# Reshaping a minibinder against NADPH-dependent 7-cyano-7-deazaguanine reductase

The surface in question on NADPH-dependent 7-cyano-7-deazaguanine reductase is a stretch of β-strands bordered by loops and a piece of helix. It mixes aromatic rings and prolines with charged and polar side chains. All structures and binding effects described here are computed, and none has been measured.

The target sequence: MSVTDVSGLSQLGTKVDTPESPEKAVLEKVPNGNAGTDYVVRFTAPEFTSLCPMTGQPDFAHIVIDYIPGDFLVESKSLKLFLQSFRNHGAFHEDCSVYIAKRLVELLQPKWLRIGAYWYPRGGIPIDVFWQTGAAPEGVWLPDQGVAPYRGRG

The starting minibinder, 85 residues long and rich in β-strands: QVFRFKLDPKGTPVSARVDGVVVYIWKMNGKYNVKIVDMDTQRSAEYTLDDSSNYEEVFIIIDKKRGIVIVILKKGDREFTRTFN

Co-folded model of the target and the binder:
């Protein structure tokens, strides 16, 4: 048996064409064909990565974004590349989380948007960042983001 | 499942995910680091691998049924393998 023999195994995740930084990433929008209806769109990024600006150490998070579209939806491939662009970008947890949300608000001008950024612990201090544009409009079902509370180091 | 990534000289993190398990690998201060996250509990563990070589690719094998993660770092014929439960 050889651990180096990976022939015959399924291939995956070799597409890594990431913008150099979040500022260089191009977020795109598409028309919302259901603009007369209030509904929630959710994006989940369970593998989000950025850098600590003070130490250069990577930080990891589970990101959930909910929004109620106005005239536009975010194009999903552009969002993926935008989130991936943070892998070599230094930002504090709070700044990074709010920046992501505000970039989406600028692009989409949604009726409402929130972000939940659940940062995986480093050194034993869990950090969660929550931000929203305001109170959610009445008449919308807004599901729980479904992220378990921190339970400590494994 | 098996995930394959090229590793850049900066040590930029790469990640793989199967259901509720995320595995991160990055290089910093001359050593590779692995973080394994259970998304259901948000528990995680970090490991620094005891090998200072530069590698060019990594294979991440996540067998959730058996609760096993295998990391294989490669450069040509050189290989470093570590298994996590």
């Amino acid at each position: 048996m050889s651990v180096t023999d990976v022939s015959g195994l399924s291939q995956l995740g070799t597409k890594v064409d990431t913008p150099e930084s979040p500022e260089k990433a191009v977020l795109e929008k598409v028309p919302n064909g259901n603009a007369g209806t209030d509904y929630v769109v959710r994006f989940t990024a369970p593998e989000f990565t950025s850098l600590c600006p003070m130490t250069g150490q990577p930080d990891f998070a589970h990101i959930v974004i909910d929004y109620i579209p106005g005239d536009f939806l975010v194009e999903s491939k552009s969002l993926k590349l935008f989130l991936q662009s943070f892998r070599n970008h230094g930002a504090f947890h709070e700044d990074c989380s709010v920046y992501i949300a505000k970039r989406l608000v600028e692009l989409l001008q949604p009726k409402w948007l929130r972000i939940g950024a659940y940062w995986y612990p480093r050194g034993g201090i869990p950090i969660d960042v929550f931000w929203q544009t305001g109170a959610a409009p009445e008449g919308v079902w807004l599901p729980d983001q479904g992220v378990a509370p921190y339970r400590g180091r494994g | 499942q098996v995930f394959r990534f090229k590793l850049d000289p900066k040590g930029t993190p790469v990640s793989a995910r199967v259901d509720g398990v995320v595995v991160y690998i990055w290089k910093m201060n001359g050593k590779y680091n692995v973080k394994i996250v259970d998304m259901d509990t948000q528990r995680s563990a970090e490991y620094t691998l005891d090998d200072s070589s530069n590698y060019e690719e990594v294979f991440i094998i996540i067998d959730k049924k058996r609760g096993i993660v295998i990391v294989i770092l490669k450069k040509g014929d050189r290989e470093f393998t570590r298994t996590f439960n």

Each candidate makes one or more swaps in the working design, the best binder so far. Swaps always refer to binder positions.

## 1. T12N+L73F+T81I

T12N+L73F+T81I is predicted to be deleterious. It puts an amide in a loop and larger hydrophobic side chains on strands 7 and 8. Neither this candidate nor the starting design can be placed reliably on the target, so contacts offer no explanation.

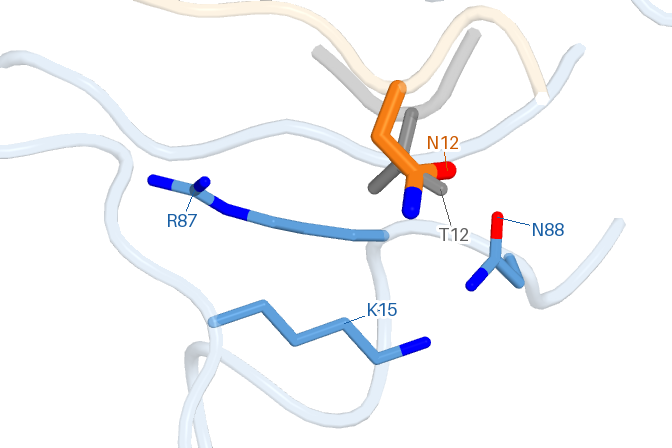
T12N near target Lys15, Arg87 and Asn88, with the old side chain gray, the new one orange and target residues blue. Throughout, dashed lines are the polar contacts of just the one model drawn; the text follows the consensus of the predictions, so the two can differ.

## 2. F3L+R4A+Y24T+A45T

With F3L+R4A+Y24T+A45T, computed binding goes down. Strand 1 loses a ring and a positive charge, strand 3 loses a ring, and strand 5 gains a hydroxyl. The binder's placement stays uncertain, and no single swap can be blamed.

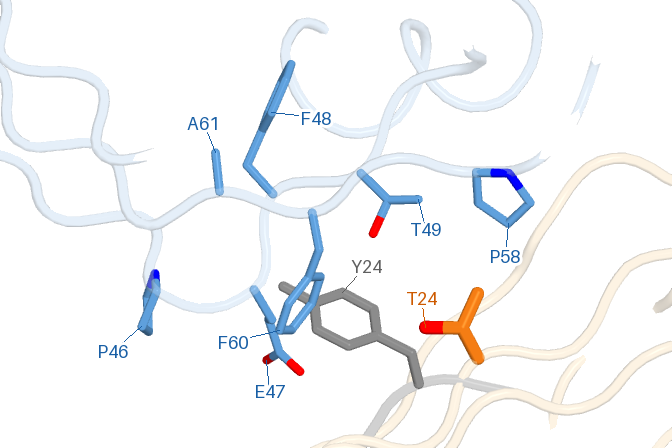
Y24T with target residues including Pro46, Glu47 and Phe60.

## 3. A16Q+D40A+I72Y

A16Q+D40A+I72Y is computed to be unfavorable. Side chains grow on strands 2 and 7 while a loop gives up a carboxylate, but there is still no dependable interface to interpret.

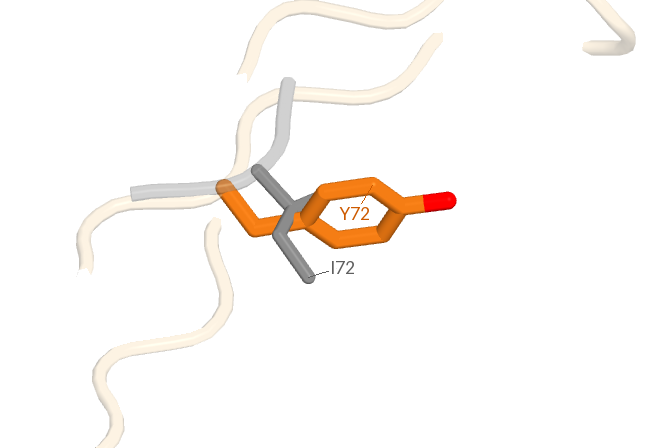
I72Y, with the old binder laid onto the new pose and no target residue close enough to draw.

## 4. T12S+Q42M+E79Q

The swaps T12S+Q42M+E79Q are predicted to weaken binding. They trim a loop methyl group, make strand 5 more hydrophobic and neutralize a charge on strand 8. How the chains meet remains unresolved.

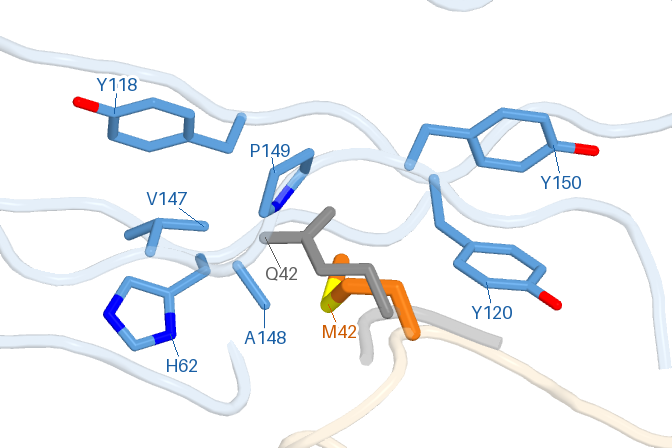
Q42M with target residues including His62, Tyr120 and Tyr150.

## 5. P13A+R17Q+I72W

P13A+R17Q+I72W is predicted to diminish binding. A loop loses its rigid proline, strand 2 loses a charge and strand 7 gains a bulky indole, all without producing a well-defined complex.

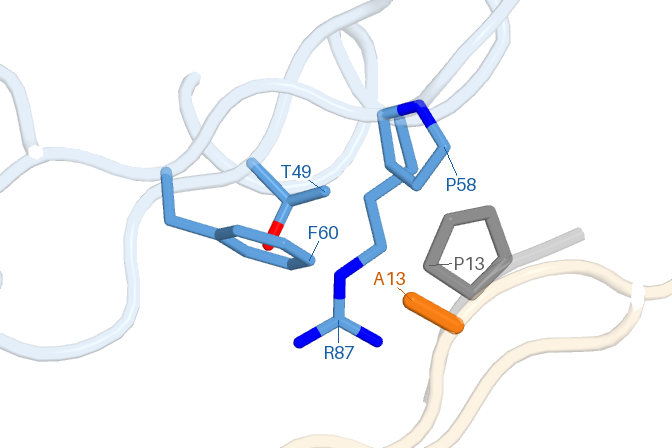
P13A near target Thr49, Pro58, Phe60 and Arg87.

## 6. R17Y

R17Y alone is predicted to be deleterious. A phenol ring replaces a long, positive side chain on strand 2, but the docking is too uncertain to say why that hurts. The starting sequence remains the working design.

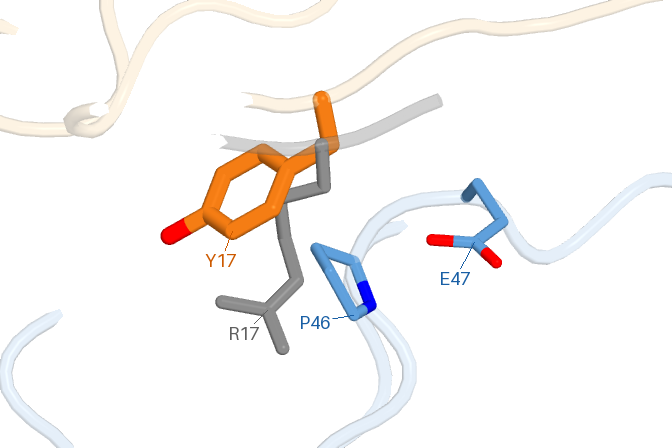
R17Y beside target Pro46 and Glu47.

## 7. Y24F

Y24F is predicted to strengthen binding greatly, and this candidate becomes the working design. For the first time the binder settles into a credible position, with its Phe24, on strand 3, lying against target Glu47, Phe60 and Tyr120.

The only chemical difference is the loss of a hydroxyl. Burying that group costs its hydrogen bonds to water, so a plain ring plausibly fits more easily beside the target's aromatics. This is an inference, since the starting design offers no trustworthy interface for comparison.

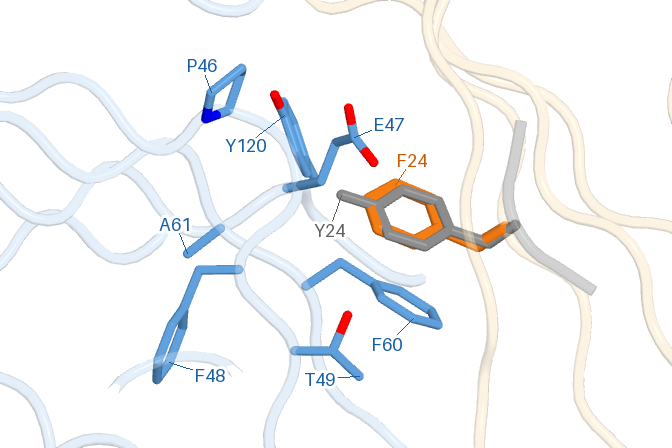
Y24F among target residues including Glu47, Phe60 and Tyr120.

## 8. R17Y+K35F+M39Q

Computed binding goes up with R17Y+K35F+M39Q, and all three swaps are carried forward. On strand 4, binder Lys35 touched target Phe60 and hydrogen bonded to the Pro121 backbone, but held its positive charge near target Arg122. Phe35 gives up that bond, removes the likely repulsion and rests against target Phe60, Tyr120 and Arg122.

In a binder loop, Gln39 trades methionine's contact with target Pro46 for hydrogen bonds to His62 and Tyr120. Binder Tyr17 still covers target Pro46 and Glu47, though without arginine's salt bridge. Elsewhere, binder Val22 and Trp26 reach target Glu47 and Arg122 respectively, while binder Pro13 leaves target Pro58. R17Y was unfavorable alone, so either its setting matters or its companions outweigh it.

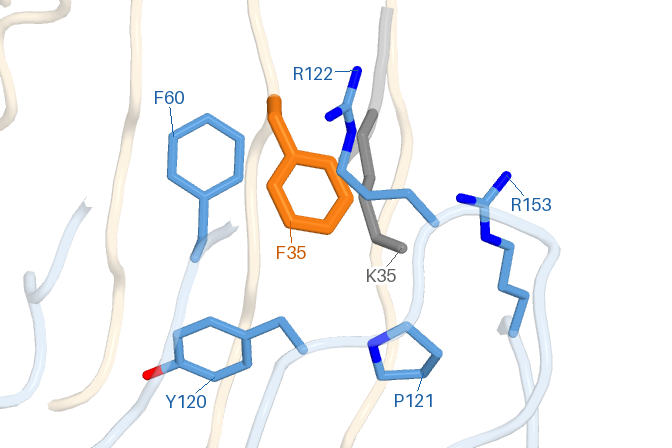
K35F with target Phe60, Tyr120, Pro121, Arg122 and Arg153.

## 9. D8I

D8I is computed to be unfavorable. Binder Asp8 only grazed target Lys15, and isoleucine finds no lasting partner, which may leave a greasy loop residue in water. The binder also shifts: its Gln42 gains a main-chain hydrogen bond with target Arg151, while its Ser15 loses the bond to target Arg87.

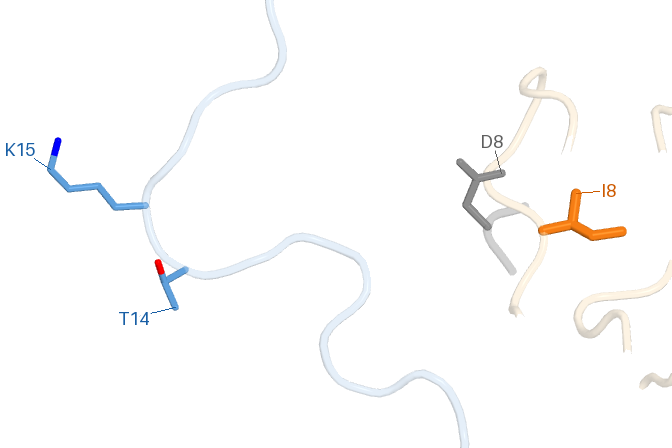
D8I near target Thr14 and Lys15.

## 10. V14S+V37M+Q39R+Q42Y

V14S+V37M+Q39R+Q42Y is predicted to weaken binding. Binder Met37 and Tyr42 both extend to target Pro121, while Ser14 loses valine's faint touch on target Arg87. Binder Arg39 keeps the hydrogen bond to target His62 but merely leans on Tyr120. The binder moves, separating its Ser15 from target Arg87 and its Val22 from target Glu47. The added bulk may displace more than it contributes.

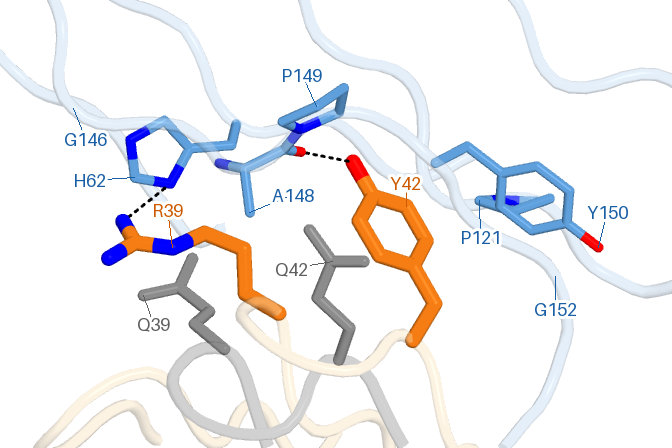
Q42Y and Q39R with target residues including His62, Pro121, Ala148 and Tyr150.

## 11. F24L+Q42R+R43Y+E46F

With F24L+Q42R+R43Y+E46F, computed binding goes down sharply, and the binder no longer docks convincingly. The swaps remove the binder's Phe24 ring, its Glu46 salt bridge to target Arg122, and the side chains that met target Ala148, Tyr150 and Gly154. Position 24 is a natural suspect given its sensitivity in candidate 7, but the strand 5 swaps could matter as much.

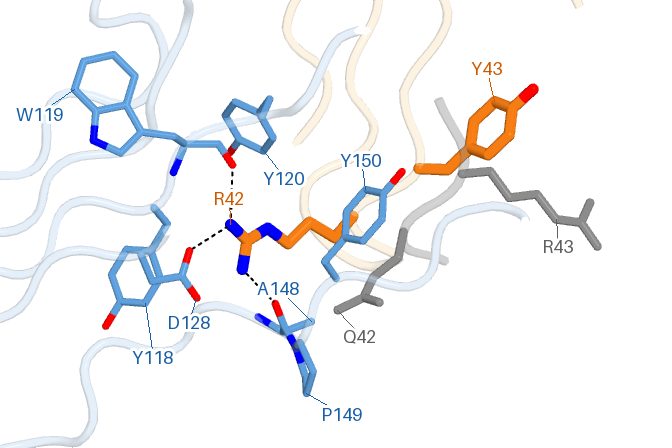
Q42R and R43Y with target residues including Tyr118, Tyr120, Asp128 and Tyr150.

## 12. F24Y+I25V+S52P+S53G

F24Y+I25V+S52P+S53G is predicted to diminish binding. Binder Tyr24 still meets target Glu47 and Phe60 but loses Tyr120. Binder Ser15 lets go of target Arg87, although binder Pro13 and Gln42 gain contacts.

Tyrosine therefore permits docking in this background, but the result fits a preference for a ring without the hydroxyl. The other swapped positions stay clear of the target and could still act through the fold.

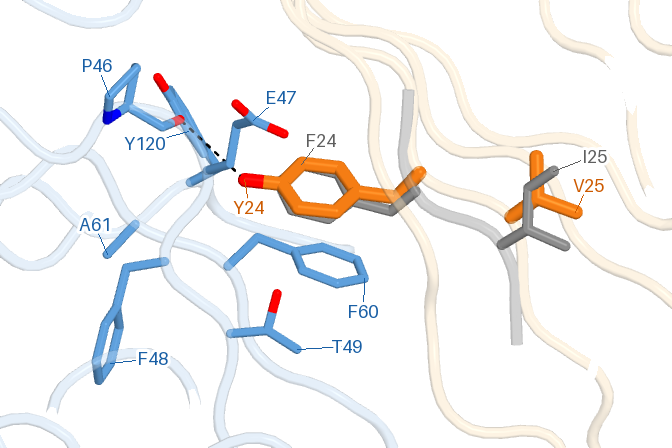
F24Y and I25V with target residues including Glu47, Phe60 and Tyr120.

## 13. K10A+Y17L+R43V+E46H

The combination K10A+Y17L+R43V+E46H is predicted to be deleterious. Binder Leu17 and Val43 keep their predecessors' partners, and Ala10 loses only a marginal contact. The clearest change is at binder position 46, where histidine just brushes target Arg122 and Arg153 in place of glutamate's salt bridge to Arg122. Losing that charge pair is a plausible cause, though the whole binder also shifts.

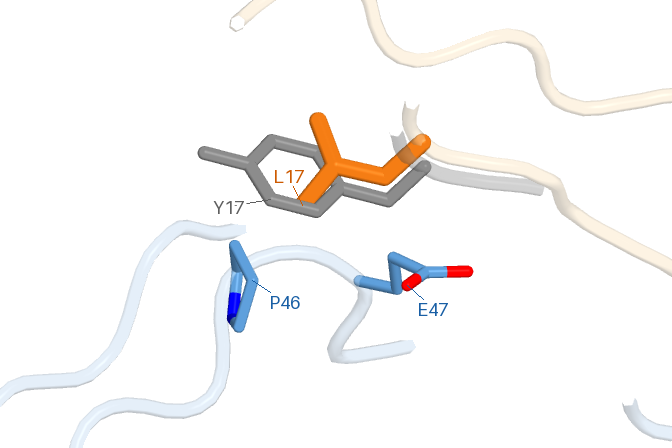
Y17L beside target Pro46 and Glu47.

## 14. F5H+V18K+S44M+T83I

F5H+V18K+S44M+T83I is predicted to boost binding, and all four swaps enter the working design. On strand 5, binder Ser44 scarcely reached target Arg153 and Gly154. Met44 nestles against target Tyr120, Pro121 and Tyr150, a cluster of rings well suited to a flexible, sulfur-containing side chain.

The other swaps make no persistent target contact, so methionine is the likeliest contributor, though it is not tested alone. Binder Thr12 also exchanges its contact with target Arg87 for a hydrogen bond to Asn88.

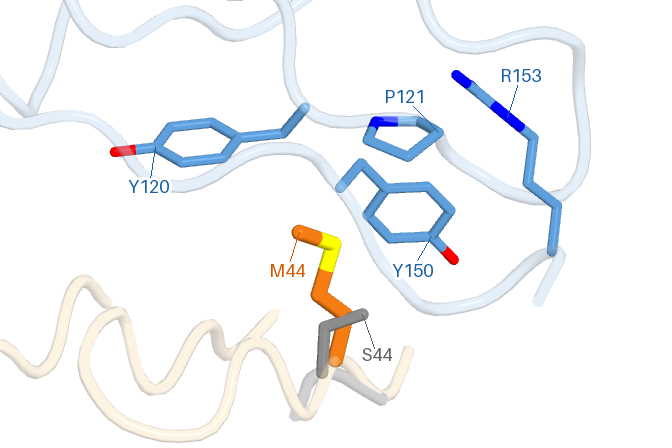
S44M with target Tyr120, Pro121, Tyr150 and Arg153.

## 15. A16G+F24I+E46D

A16G+F24I+E46D is computed to be strongly unfavorable. Binder Gly16 retains the backbone hydrogen bond to target Glu47, and binder Asp46 retains the salt bridge to target Arg122. Binder Ile24, however, reaches only target Phe60, losing Glu47 and Tyr120, and binder Tyr17 also comes away from Glu47.

A short, branched side chain apparently cannot span the surface that the flat ring covers. Glycine may add to the cost by loosening strand 2.

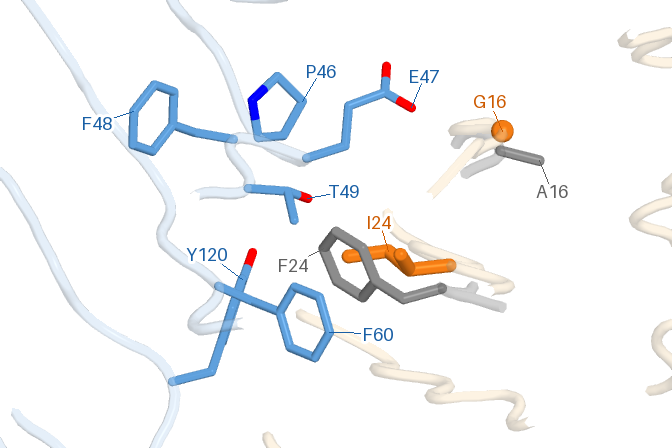
F24I and A16G with target residues including Pro46, Glu47, Phe60 and Tyr120.

## 16. T12L

T12L is predicted to be neutral, and the working design keeps threonine. Leucine still lies against target Asn88, but its side chain cannot hydrogen bond. Binder Pro13 gains contact with target Phe60 while binder Ser15 loses its bond to target Arg87, so added packing may offset the polar losses.

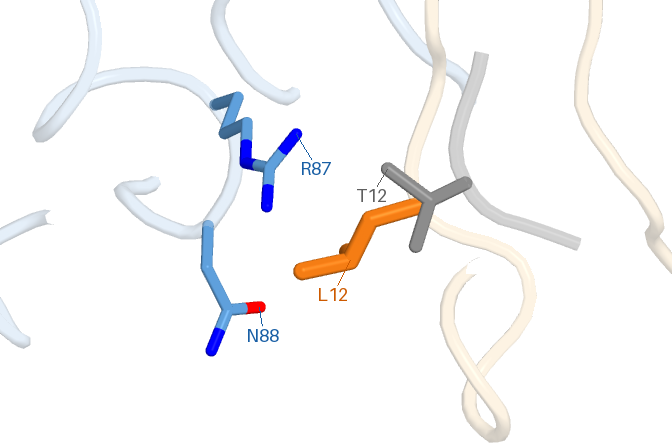
T12L beside target Arg87 and Asn88.

## 17. V14E

Computed binding is essentially unchanged by V14E, which is not adopted. On strand 2, glutamate turns valine's glancing contact with target Arg87 into a salt bridge, but binder Ser15 loses its hydrogen bond to the same arginine. The target may simply be exchanging partners, and an ion pair must also pay for the water it displaces.

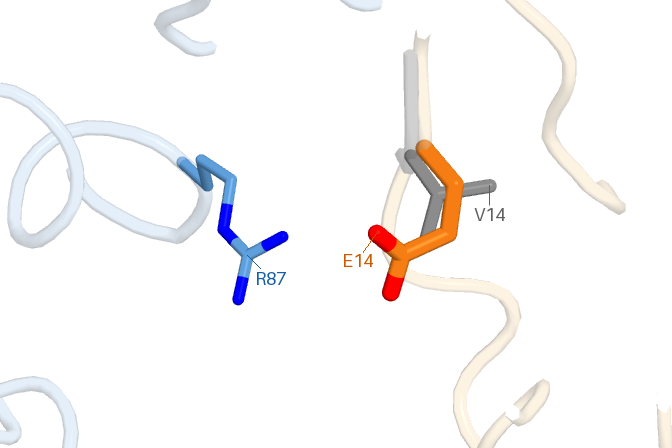
V14E beside target Arg87.

## 18. S15T+M28H+Q39V+Q42S

S15T+M28H+Q39V+Q42S is predicted to weaken binding and is set aside. Binder Val39 cannot make glutamine's hydrogen bonds to target His62 and Tyr120. In the working design, Gln42 now bonds to the target backbone at Ala148, Pro149 and Arg151 and touches Tyr150; the shorter serine holds only Ala148 and Pro149.

Binder Thr15 loses target Arg87, binder His28 loses target Gly56, and the binder's Ala16 backbone releases target Glu47. The polar network thins in several places, so the cost cannot be assigned to one swap.

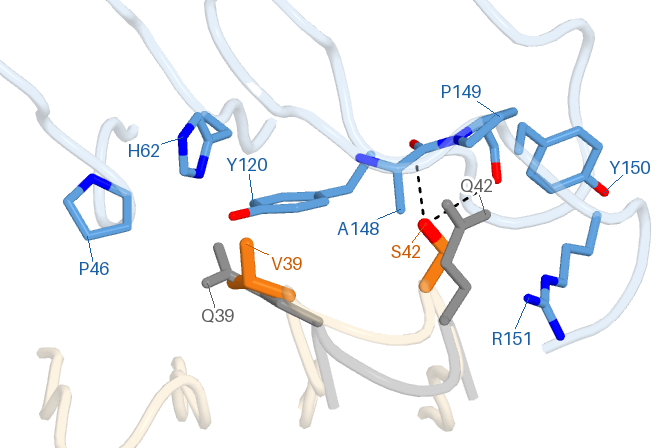
Q42S and Q39V with target residues including His62, Tyr120, Ala148, Pro149 and Arg151.

## The resulting design

Candidate 14 is the best overall, with a confidently modelled interface and far stronger predicted binding than the start. It carries F5H+R17Y+V18K+Y24F+K35F+M39Q+S44M+T83I.

Its sequence: QVFRHKLDPKGTPVSAYKDGVVVFIWKMNGKYNVFIVDQDTQRMAEYTLDDSSNYEEVFIIIDKKRGIVIVILKKGDREFTRIFN

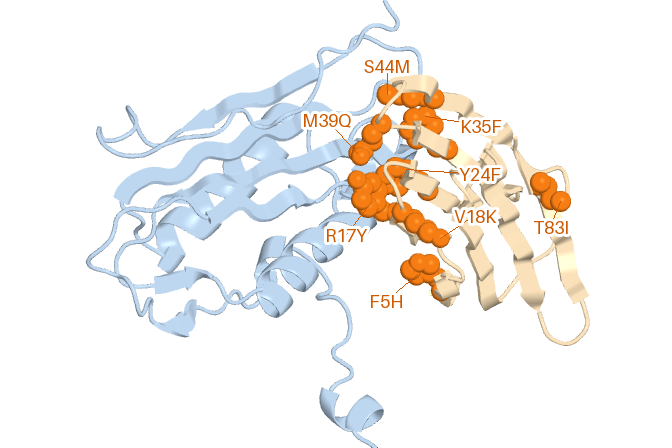
The whole final complex, with the target pale blue, the binder pale orange and side chains that differ from the start as orange spheres.

## What this target wants from a binder

The predictions favor a nonpolar, largely aromatic face over target Phe60 and Tyr120. Phenylalanine at binder position 24 has the firmest support, being the only gain traced to a single swap. Binder Phe35 and Met44, each introduced alongside other swaps, extend that face toward target Arg122, Pro121 and Tyr150. Binder Tyr17, Val22, Trp26, Met28 and Val37 fill out the packing.

Around it, the favored designs have polar side chains with enough reach: glutamine at binder position 39 for target His62 and Tyr120, glutamine at 42 for the target backbone around Pro149, and a carboxylate at 46 for target Arg122. Binder Ser15 and the Ala16 backbone hold target Glu47. Near the target helix, leucine at binder position 12 or glutamate at 14 is tolerated without predicted gain.

The predictions argue most strongly against an aliphatic residue at binder position 24, a feature of both of the largest losses. They also discourage tyrosine there and isoleucine at position 8. More tentatively, they suggest avoiding positive charge beside target Arg122, loss of the acid that pairs with it, and shorter or bulkier replacements for the binder's Gln39 and Gln42.